The target is an alpha/beta hydrolase from Thermus.

Target sequence: MRRAGYLHLYGLNLVFDRVGKGPPVLLVAEEASRWPEALPEGYAFYLLDLPGYGRTEGPRMAPEELAHFVAGFAVMMNLGAPWVLLRGLGLALGPHLEALGLRALPAEGVEVAEVLSSKLSYGNIDLGGNL

Starting nanobody, numbered sequentially along the chain: QGQLVESGGGLVQPGGSLRLSCADAGDISILDEMAWYRQAPGKERELVARIFGGVLPYYADFVKGRFTISRDNAKSTLYLQMNSLKPEDTAMYYCARISLSARLGRLRDYWGQGTRVTVSA

Here is the predicted structure of the unmutated complex.
């Protein structure tokens, strides 16, 4: 189900998993393994290993730098402005992602399906806060 | 890197329009964040607008739809279209480029010298 992908980005080889079909959604924590195996249908999920975590080699970076890396991924993969769900380290990226024009939602302690059904069911969501 | 050059400033009446341009003699990477900041006399420099990858814009609240940031990837040029100008928009306007140096794990920023915008009756 999940398939590993690689993207050369900012001179690093970013590793990610991809699963599903539909509108793109980024799942951002330290690494892809922080997310549950079962994910809802109807979306194309991209689960990132951030620099210095999981399968992506590179220096550890502060949240603002990591947010640029995530935004760079969205641009280079031609995903437009996908929703970004955040757990763990990814929670610190939220304000920086919003400042870069991405829409970010915390998903710590909440199932991915629940976040998506409550926030995206009518298409446009303006909030970057908790559910 | 330190070669950002702004142009397009000038004197304009309230309600008028100006288009600011920012060019780098080298290439601006598609992955750079580009921004316009402004500084009025006696005030701190403040963000006006930014755009990441030429496709993800963000605007300060005071812009309220009056300004549009854009980037021409073919010409490596950043623009700020300013409409419905008000006296409060009088400031020095600066172009900034923010790049991730992944080797260093750090953001680096580069600034132009600025272009003056004066809005007065």
């Amino acid at each position: 189900m999940r398939r590993a992908g690689y993207l050369h980005l900012y001179g690093l080889n970013l590793v990610f998993d991809r699963v599903g079909k539909g509108p793109p959604v980024l799942l951002v924590a330290e690494e892809a393994s922080r997310w549950p195996e079962a994910l809802p249908e109807g979306y194309a999920f991209y689960l990132l290993d951030l620099p210095g975590y999981g399968r992506t080699e590179g220096p550890r970076m502060a949240p603002e730098e990591l947010a640029h890396f995530v935004a760079g991924f969205a641009v280079m993969m031609n995903l437009g402005a996908p929703w970004v769900l955040l757990r763990g380290l990814g929670l610190a990226l939220g304000p920086h992602l919003e400042a870069l024009g991405l829409r970010a939602l915390p998903a710590e302690g909440v199932e991915v399906a629940e976040v998506l059904s409550s926030k995206l069911s009518y298409g446009n969501i303006d909030l970057g806060g908790n559910l | 890197q330190g070669q950002l050059v702004e142009s397009g400033g000038g004197l304009v009446q309230p309600g008028g329009s100006l288009r600011l341009s920012c060019a780098d003699a080298g290439d601006i990477s598609i992955l750079d964040e580009m921004a316009w900041y402004r500084q009025a006399p006696g005030k701190e420099r403040e963000l006006v607008a930014r755009i990441f990858g030429g496709v993800l814009p963000y605007y300060a609240d005071f812009v309220k739809g009056r300004f549009t940031i854009s980037r021409d990837n073919a010409k490596s040029t950043l623009y700020l279209q300013m409409n419905s100008l008000k006296p409060e928009d009088t400031a020095m306007y600066y172009c900034a480029r923010i790049s991730l140096s992944a080797r260093l794990g750090r953001l680096r920023d580069y600034w132009g010298q600025g272009t003056r915008v004066t809005v007065s009756a």

All structures and binding outcomes here are computer predictions, not measurements.

## Round 1

Q: The nanobody's Glu33 hydrogen-bonds to target His68, Phe52 lies against the helix from His68 to Val75, and Leu107 meets target Glu64, Glu65 and His68. What do E33T, F52W and L107Y do together?

A: Predicted binding is sharply reduced, and the starting design remains the parent. No reliable pose emerges. A lost hydrogen bond or crowding by larger rings could be responsible.

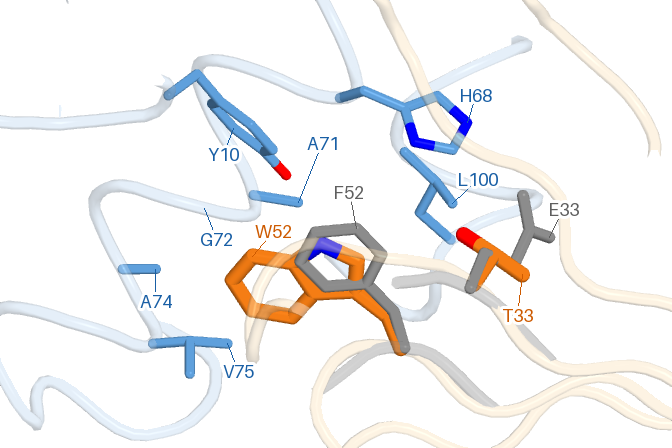
F52W and E33T overlaid on the parent's pose near target His68 and Val75, with old side chains gray, new ones orange and target residues blue. Here and below, any dashes link polar atoms that lie close in one sampled model; the discussion ignores those that don't recur across predictions.

## Round 2

Q: Tyr58 in CDR2 rests on target Glu98 and Ala99. How does Y58V fare?

A: The modelled interaction gets stronger, and this variant becomes the parent. Val58 only grazes the target from Glu98 to Gly101, so the benefit may come from removing an awkward ring.

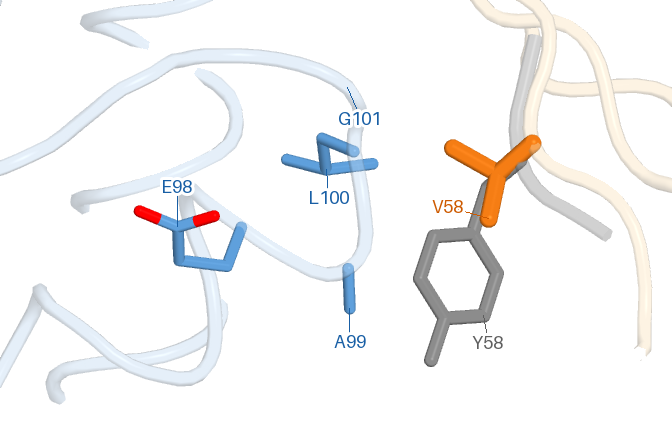
Y58V beside target Glu98, Ala99, Leu100 and Gly101.

## Round 3

Q: Pro57 has no stable target contact, while Ala102 in CDR3 touches target Tyr10 and Leu12. What follows from P57I with A102V?

A: Predicted affinity is higher, and both swaps are kept. Val102 additionally reaches target Pro59 and Met61, Ile57 finds no steady partner, and Phe52 leaves target Leu100. Valine plausibly fills a hydrophobic patch better, though neither swap is tested alone.

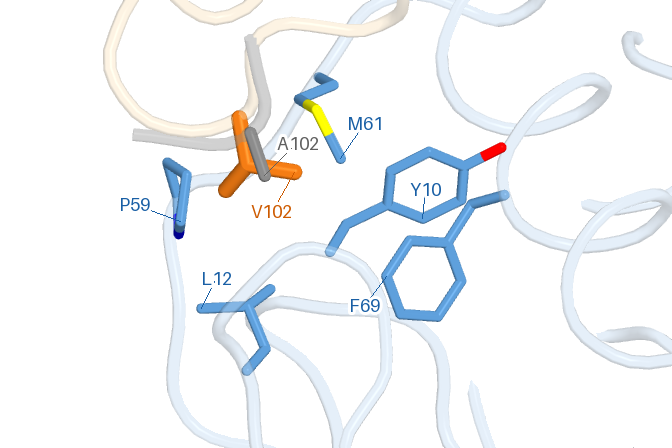
A102V among target Tyr10, Leu12, Pro59 and Met61.

## Round 4

Q: Arg108 in CDR3 makes no lasting contact with the target. Does R108K matter?

A: Predicted binding is essentially unchanged, so the parent stays. Lysine also sits clear of the target and keeps the positive charge, which probably explains the tolerance.

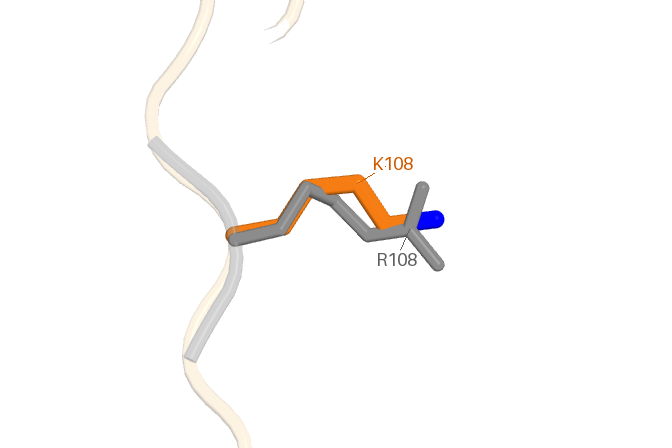
R108K, with no target residue near enough to draw.

## Round 5

Q: The binder's Ser101 has no regular partner on the target. What happens with S101D?

A: The variant scores far below the parent and is dropped. Asp101 merely brushes target Val75, and the contacts do not explain so large a loss.

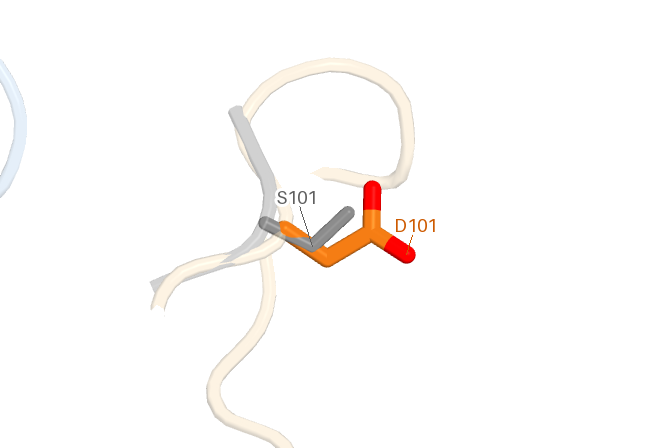
S101D, with the parent overlaid on the new pose.

## Round 6

Q: Asp109 in CDR3 also lacks a steady target contact. What is the effect of D109T?

A: This swap is predicted to weaken binding greatly and is not kept. Thr109 stays off the target, yet the nanobody docks differently. An indirect effect on the loop is possible.

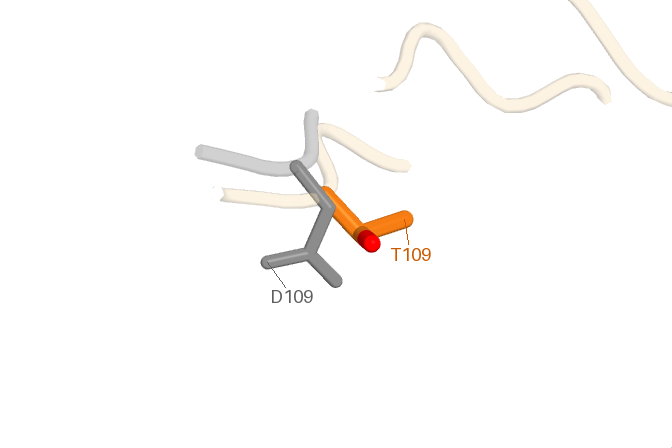
D109T, with the parent superimposed on the variant's pose.

## Round 7

Q: The binder's Phe52 covers target His68, Ala71, Gly72 and Val75, while its Met34 and Ser99 have no stable contacts. How do M34L, F52L and S99E compare with the parent?

A: Predicted binding is improved, and all three swaps carry forward. Leu52 touches only target Ala71, while Leu34 and Glu99 stay off the interface. Binder Leu56 gains target Ala71 and Val58 settles on target Leu100, although Arg50 loses its hydrogen bond to the backbone of target Ala99. A smaller residue at 52 may let CDR2 seat better, but the credit belongs to the combination.

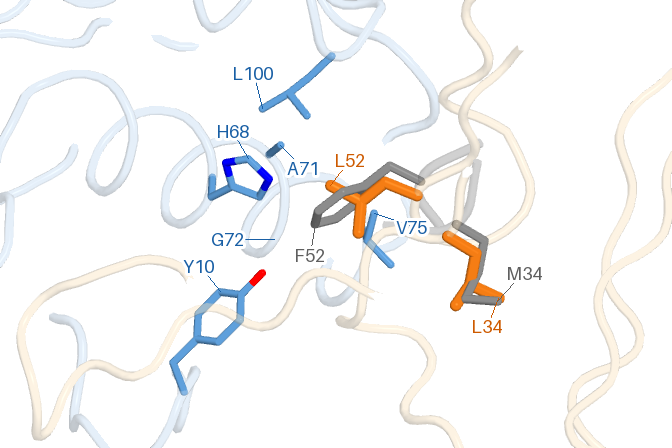
F52L and M34L, with target His68, Ala71, Gly72 and Val75.

## Round 8

Q: Val55 in CDR2 sits against target Gly80. What does V55L bring?

A: Predicted affinity is about level, and the parent keeps valine. Leu55 only skims Gly80, suggesting that this contact contributes little.

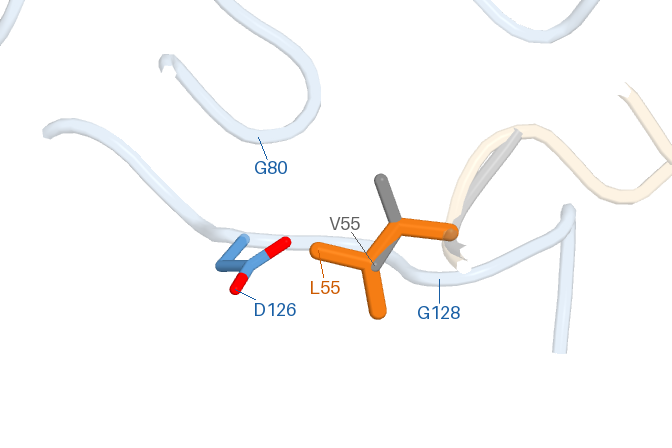
V55L near target Gly80, Asp126 and Gly128.

## Round 9

Q: Binder Ile98 grazes target His68, and binder Leu100 nestles among target Tyr10, Glu65, His68 and Phe69. What comes of I98L with L100H?

A: The modelled interaction gets much weaker, so neither swap is kept. His100 hydrogen-bonds to Glu65 and His68 but gives up Tyr10 and Phe69, and Leu98 has no steady contact. Binder Leu31 also loses target Leu9 and its backbone hydrogen bond to Tyr10. The new polar bonds probably fail to repay the lost hydrophobic packing, though I98L may contribute.

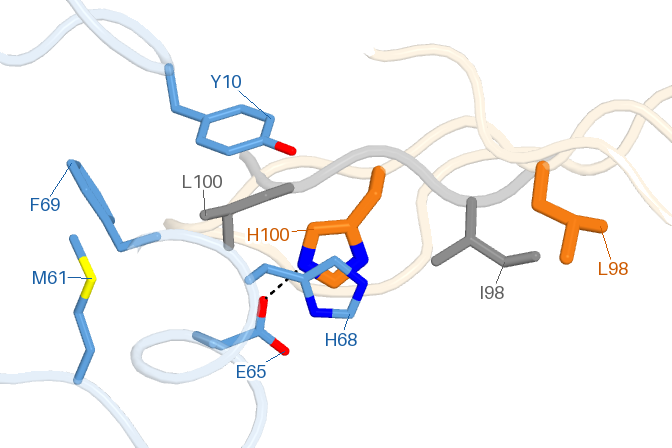
L100H and I98L, with target Tyr10, Glu65, His68 and Phe69.

## Round 10

Q: In CDR2, Leu52 meets target Ala71, Ile57 brushes target Gly101, and Val58 meets target Leu100. What if L52F, I57P and V58Y restore the starting residues?

A: Predicted affinity is far lower, and the parent stands. The pose changes, putting Phe52 on target Tyr10, His68 and Phe69, and Tyr58 on target Gly11. This fits the idea that smaller aliphatic side chains seat CDR2 better, without singling out a position.

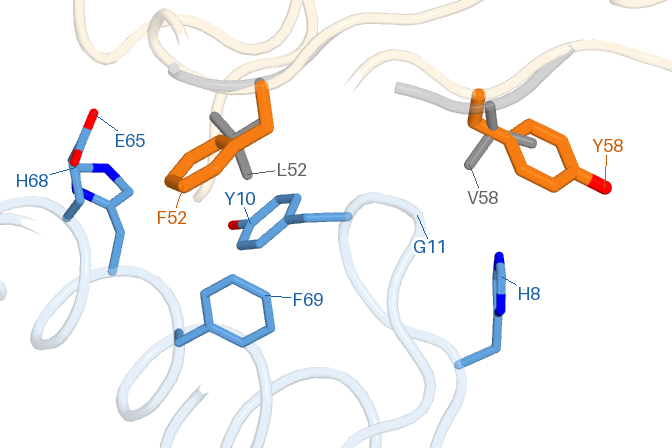
L52F and V58Y near target Tyr10, Gly11, His68 and Phe69, with the parent overlaid on the new pose.

## Round 11

Q: The binder's Gly53 lightly touches target Val75. How does G53Q turn out?

A: It scores well below the parent, so glycine stays. Gln53 and Leu52 both press on Val75, but binder Ile30 loses it. Leu31 loses its backbone bond to target Tyr10, and Val58 leaves target Leu100. The added side chain seems to displace established contacts.

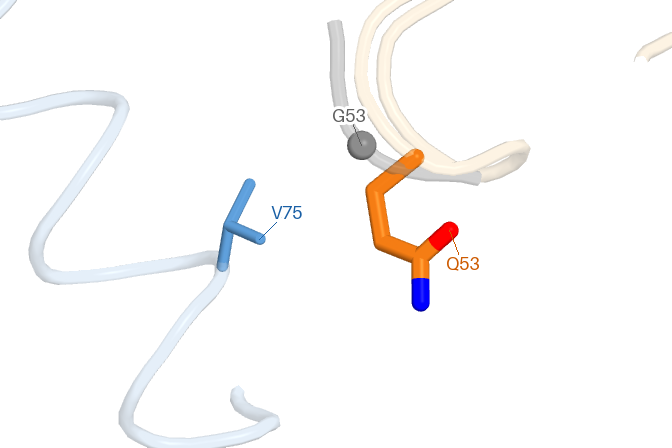
G53Q next to target Val75.

## Round 12

Q: Binder Ile30 leans on target Val75, Arg50 skims target Ala99 and Leu100, and Ile98 skims target His68. What do I30M, R50I and I98S yield?

A: Together they are predicted to weaken binding severely, and all are discarded. In a different pose, Met30 grazes target His68, Ile50 lands on target Tyr10, and Ser98 has no stable partner. With the whole binder moved, no single swap can be blamed.

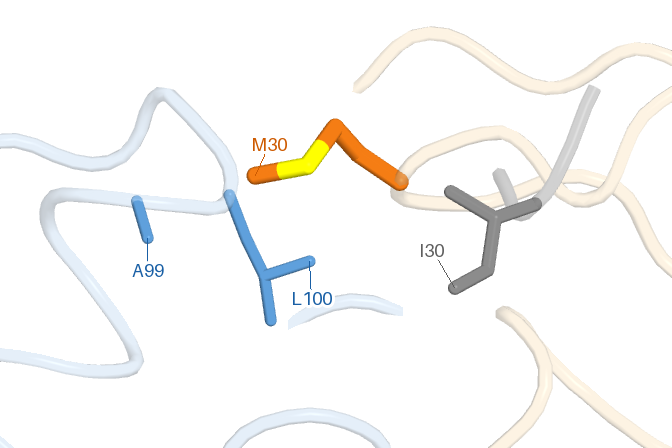
I30M with target Ala99 and Leu100, the parent laid over the new pose.

## Round 13

Q: Binder Leu52 and Leu56 share target Ala71, and Leu56 also touches target Ala81 and Leu102. Binder Val102 meets target Tyr10, Leu12, Pro59 and Met61. What results from L52F, L56F and V102P?

A: Predicted binding is greatly reduced, leaving the parent in place. Both phenylalanines spread across more of the target, but Pro102 retains only Tyr10. Binder Leu31 loses target Leu9 and Gly72, and Val58 loses target Leu100. Wider CDR2 contact apparently cannot offset these losses, and proline may also distort CDR3.

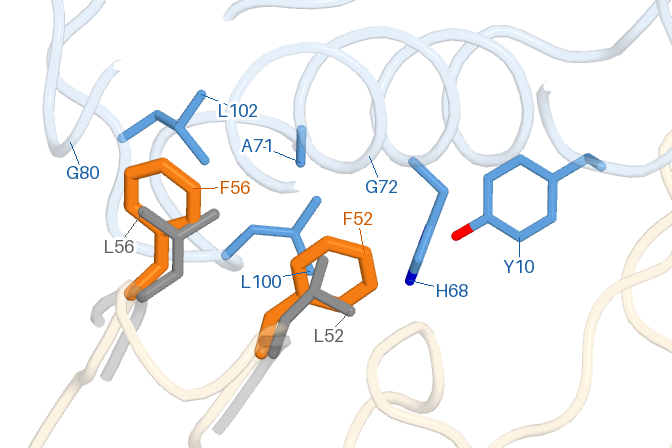
L56F and L52F among target His68, Ala71, Gly80 and Leu102.

## Round 14

Q: The binder's Leu56 lies against target Ala71, Ala81 and Leu102, and its Arg106 just reaches target Glu65. What about L56V with R106G?

A: The modelled interaction gets far weaker, and the pair is dropped. Val56 touches target Gly101 and Leu102 but neither alanine, while Gly106 still brushes Glu65. Binder Leu31 and Leu107 lose their backbone hydrogen bonds. Shorter reach at 56, a more flexible CDR3 or less positive charge near Glu65 could each contribute.

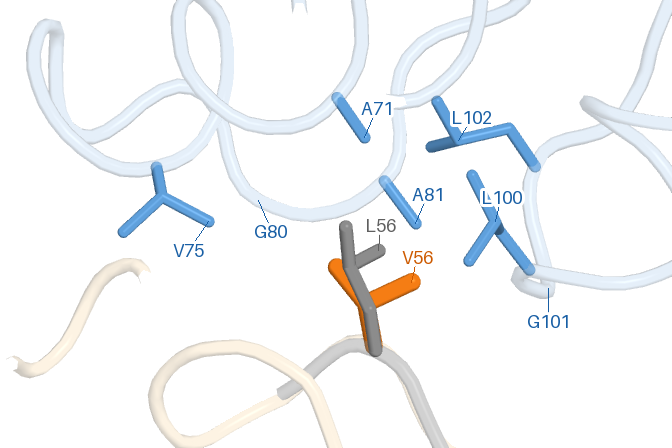
L56V with target Ala71, Ala81, Gly101 and Leu102.

## Round 15

Q: Glu99, Ser101 and Asp109 in CDR3 all lack steady target contacts. What happens when E99S, S101D and D109T are combined?

A: Predicted binding is roughly unchanged, and the parent is retained. None of the new residues engages the target, while binder Leu100 loses target His68 and Val102 loses target Pro59. S101D and D109T are each very costly alone in an earlier parent, so their effects depend on context. Together they may simply relocate a negative charge within the loop, but the contacts do not settle this.

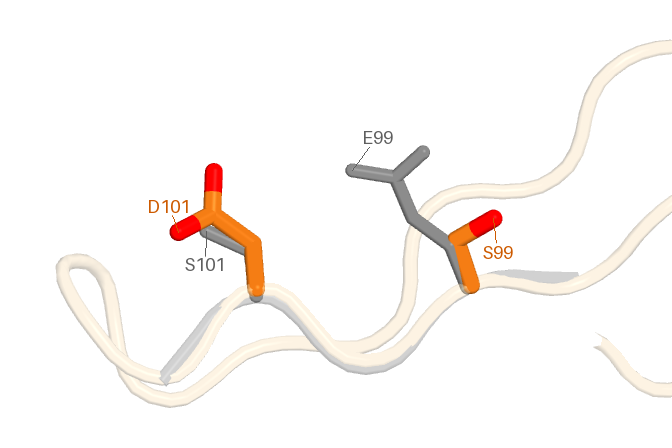
E99S and S101D, with no target residue close enough to show.

## The final design

The best design is the parent from round 7: QGQLVESGGGLVQPGGSLRLSCADAGDISILDELAWYRQAPGKERELVARILGGVLIVYADFVKGRFTISRDNAKSTLYLQMNSLKPEDTAMYYCARIELSVRLGRLRDYWGQGTRVTVSA

It carries M34L, F52L, P57I, Y58V, S99E and A102V. Its predicted affinity is far higher than the starting design's, and its interface is modelled with confidence.

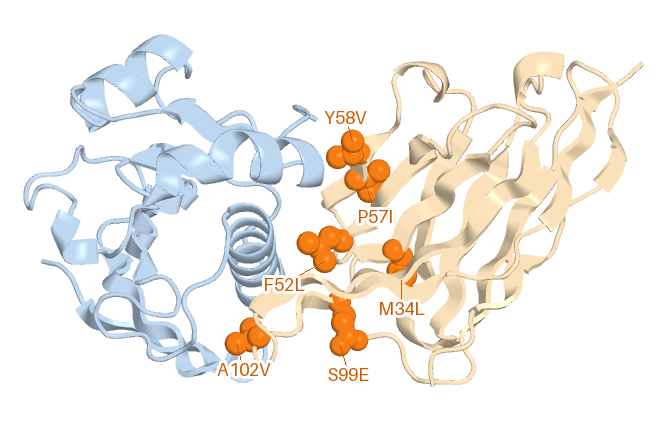
The final complex, with the target pale blue, the binder pale orange and side chains that differ from the start as orange spheres.

## What this target wants

The predictions favor a mostly aliphatic surface laid over the target helix from Glu64 to Met76 and the loops nearby. In CDR1, Ile30 covers target Val75, and Leu31 bridges that helix and target Leu9 and Tyr10. In CDR3, Leu100 meets target Tyr10 and Phe69, Val102 reaches target Leu12, Pro59 and Met61, and Leu107 lies along target Glu64, Glu65 and His68. Hydrogen bonds link binder Glu33 to target His68, and the backbones of Leu31 and Leu107 to target Tyr10 and Glu65, respectively.

In CDR2, the predictions favor modest size: leucines at 52 and 56 around target Ala71, valine at 58 against target Leu100, and glycine at 53. They disfavor glutamine at 53 and the tested combinations that put aromatics into CDR2, histidine at 100 or proline at 102, even when these add contacts. Lone charge changes at binder positions 101 and 109 also call for caution, since residues with no steady target contact can still strongly affect predicted binding.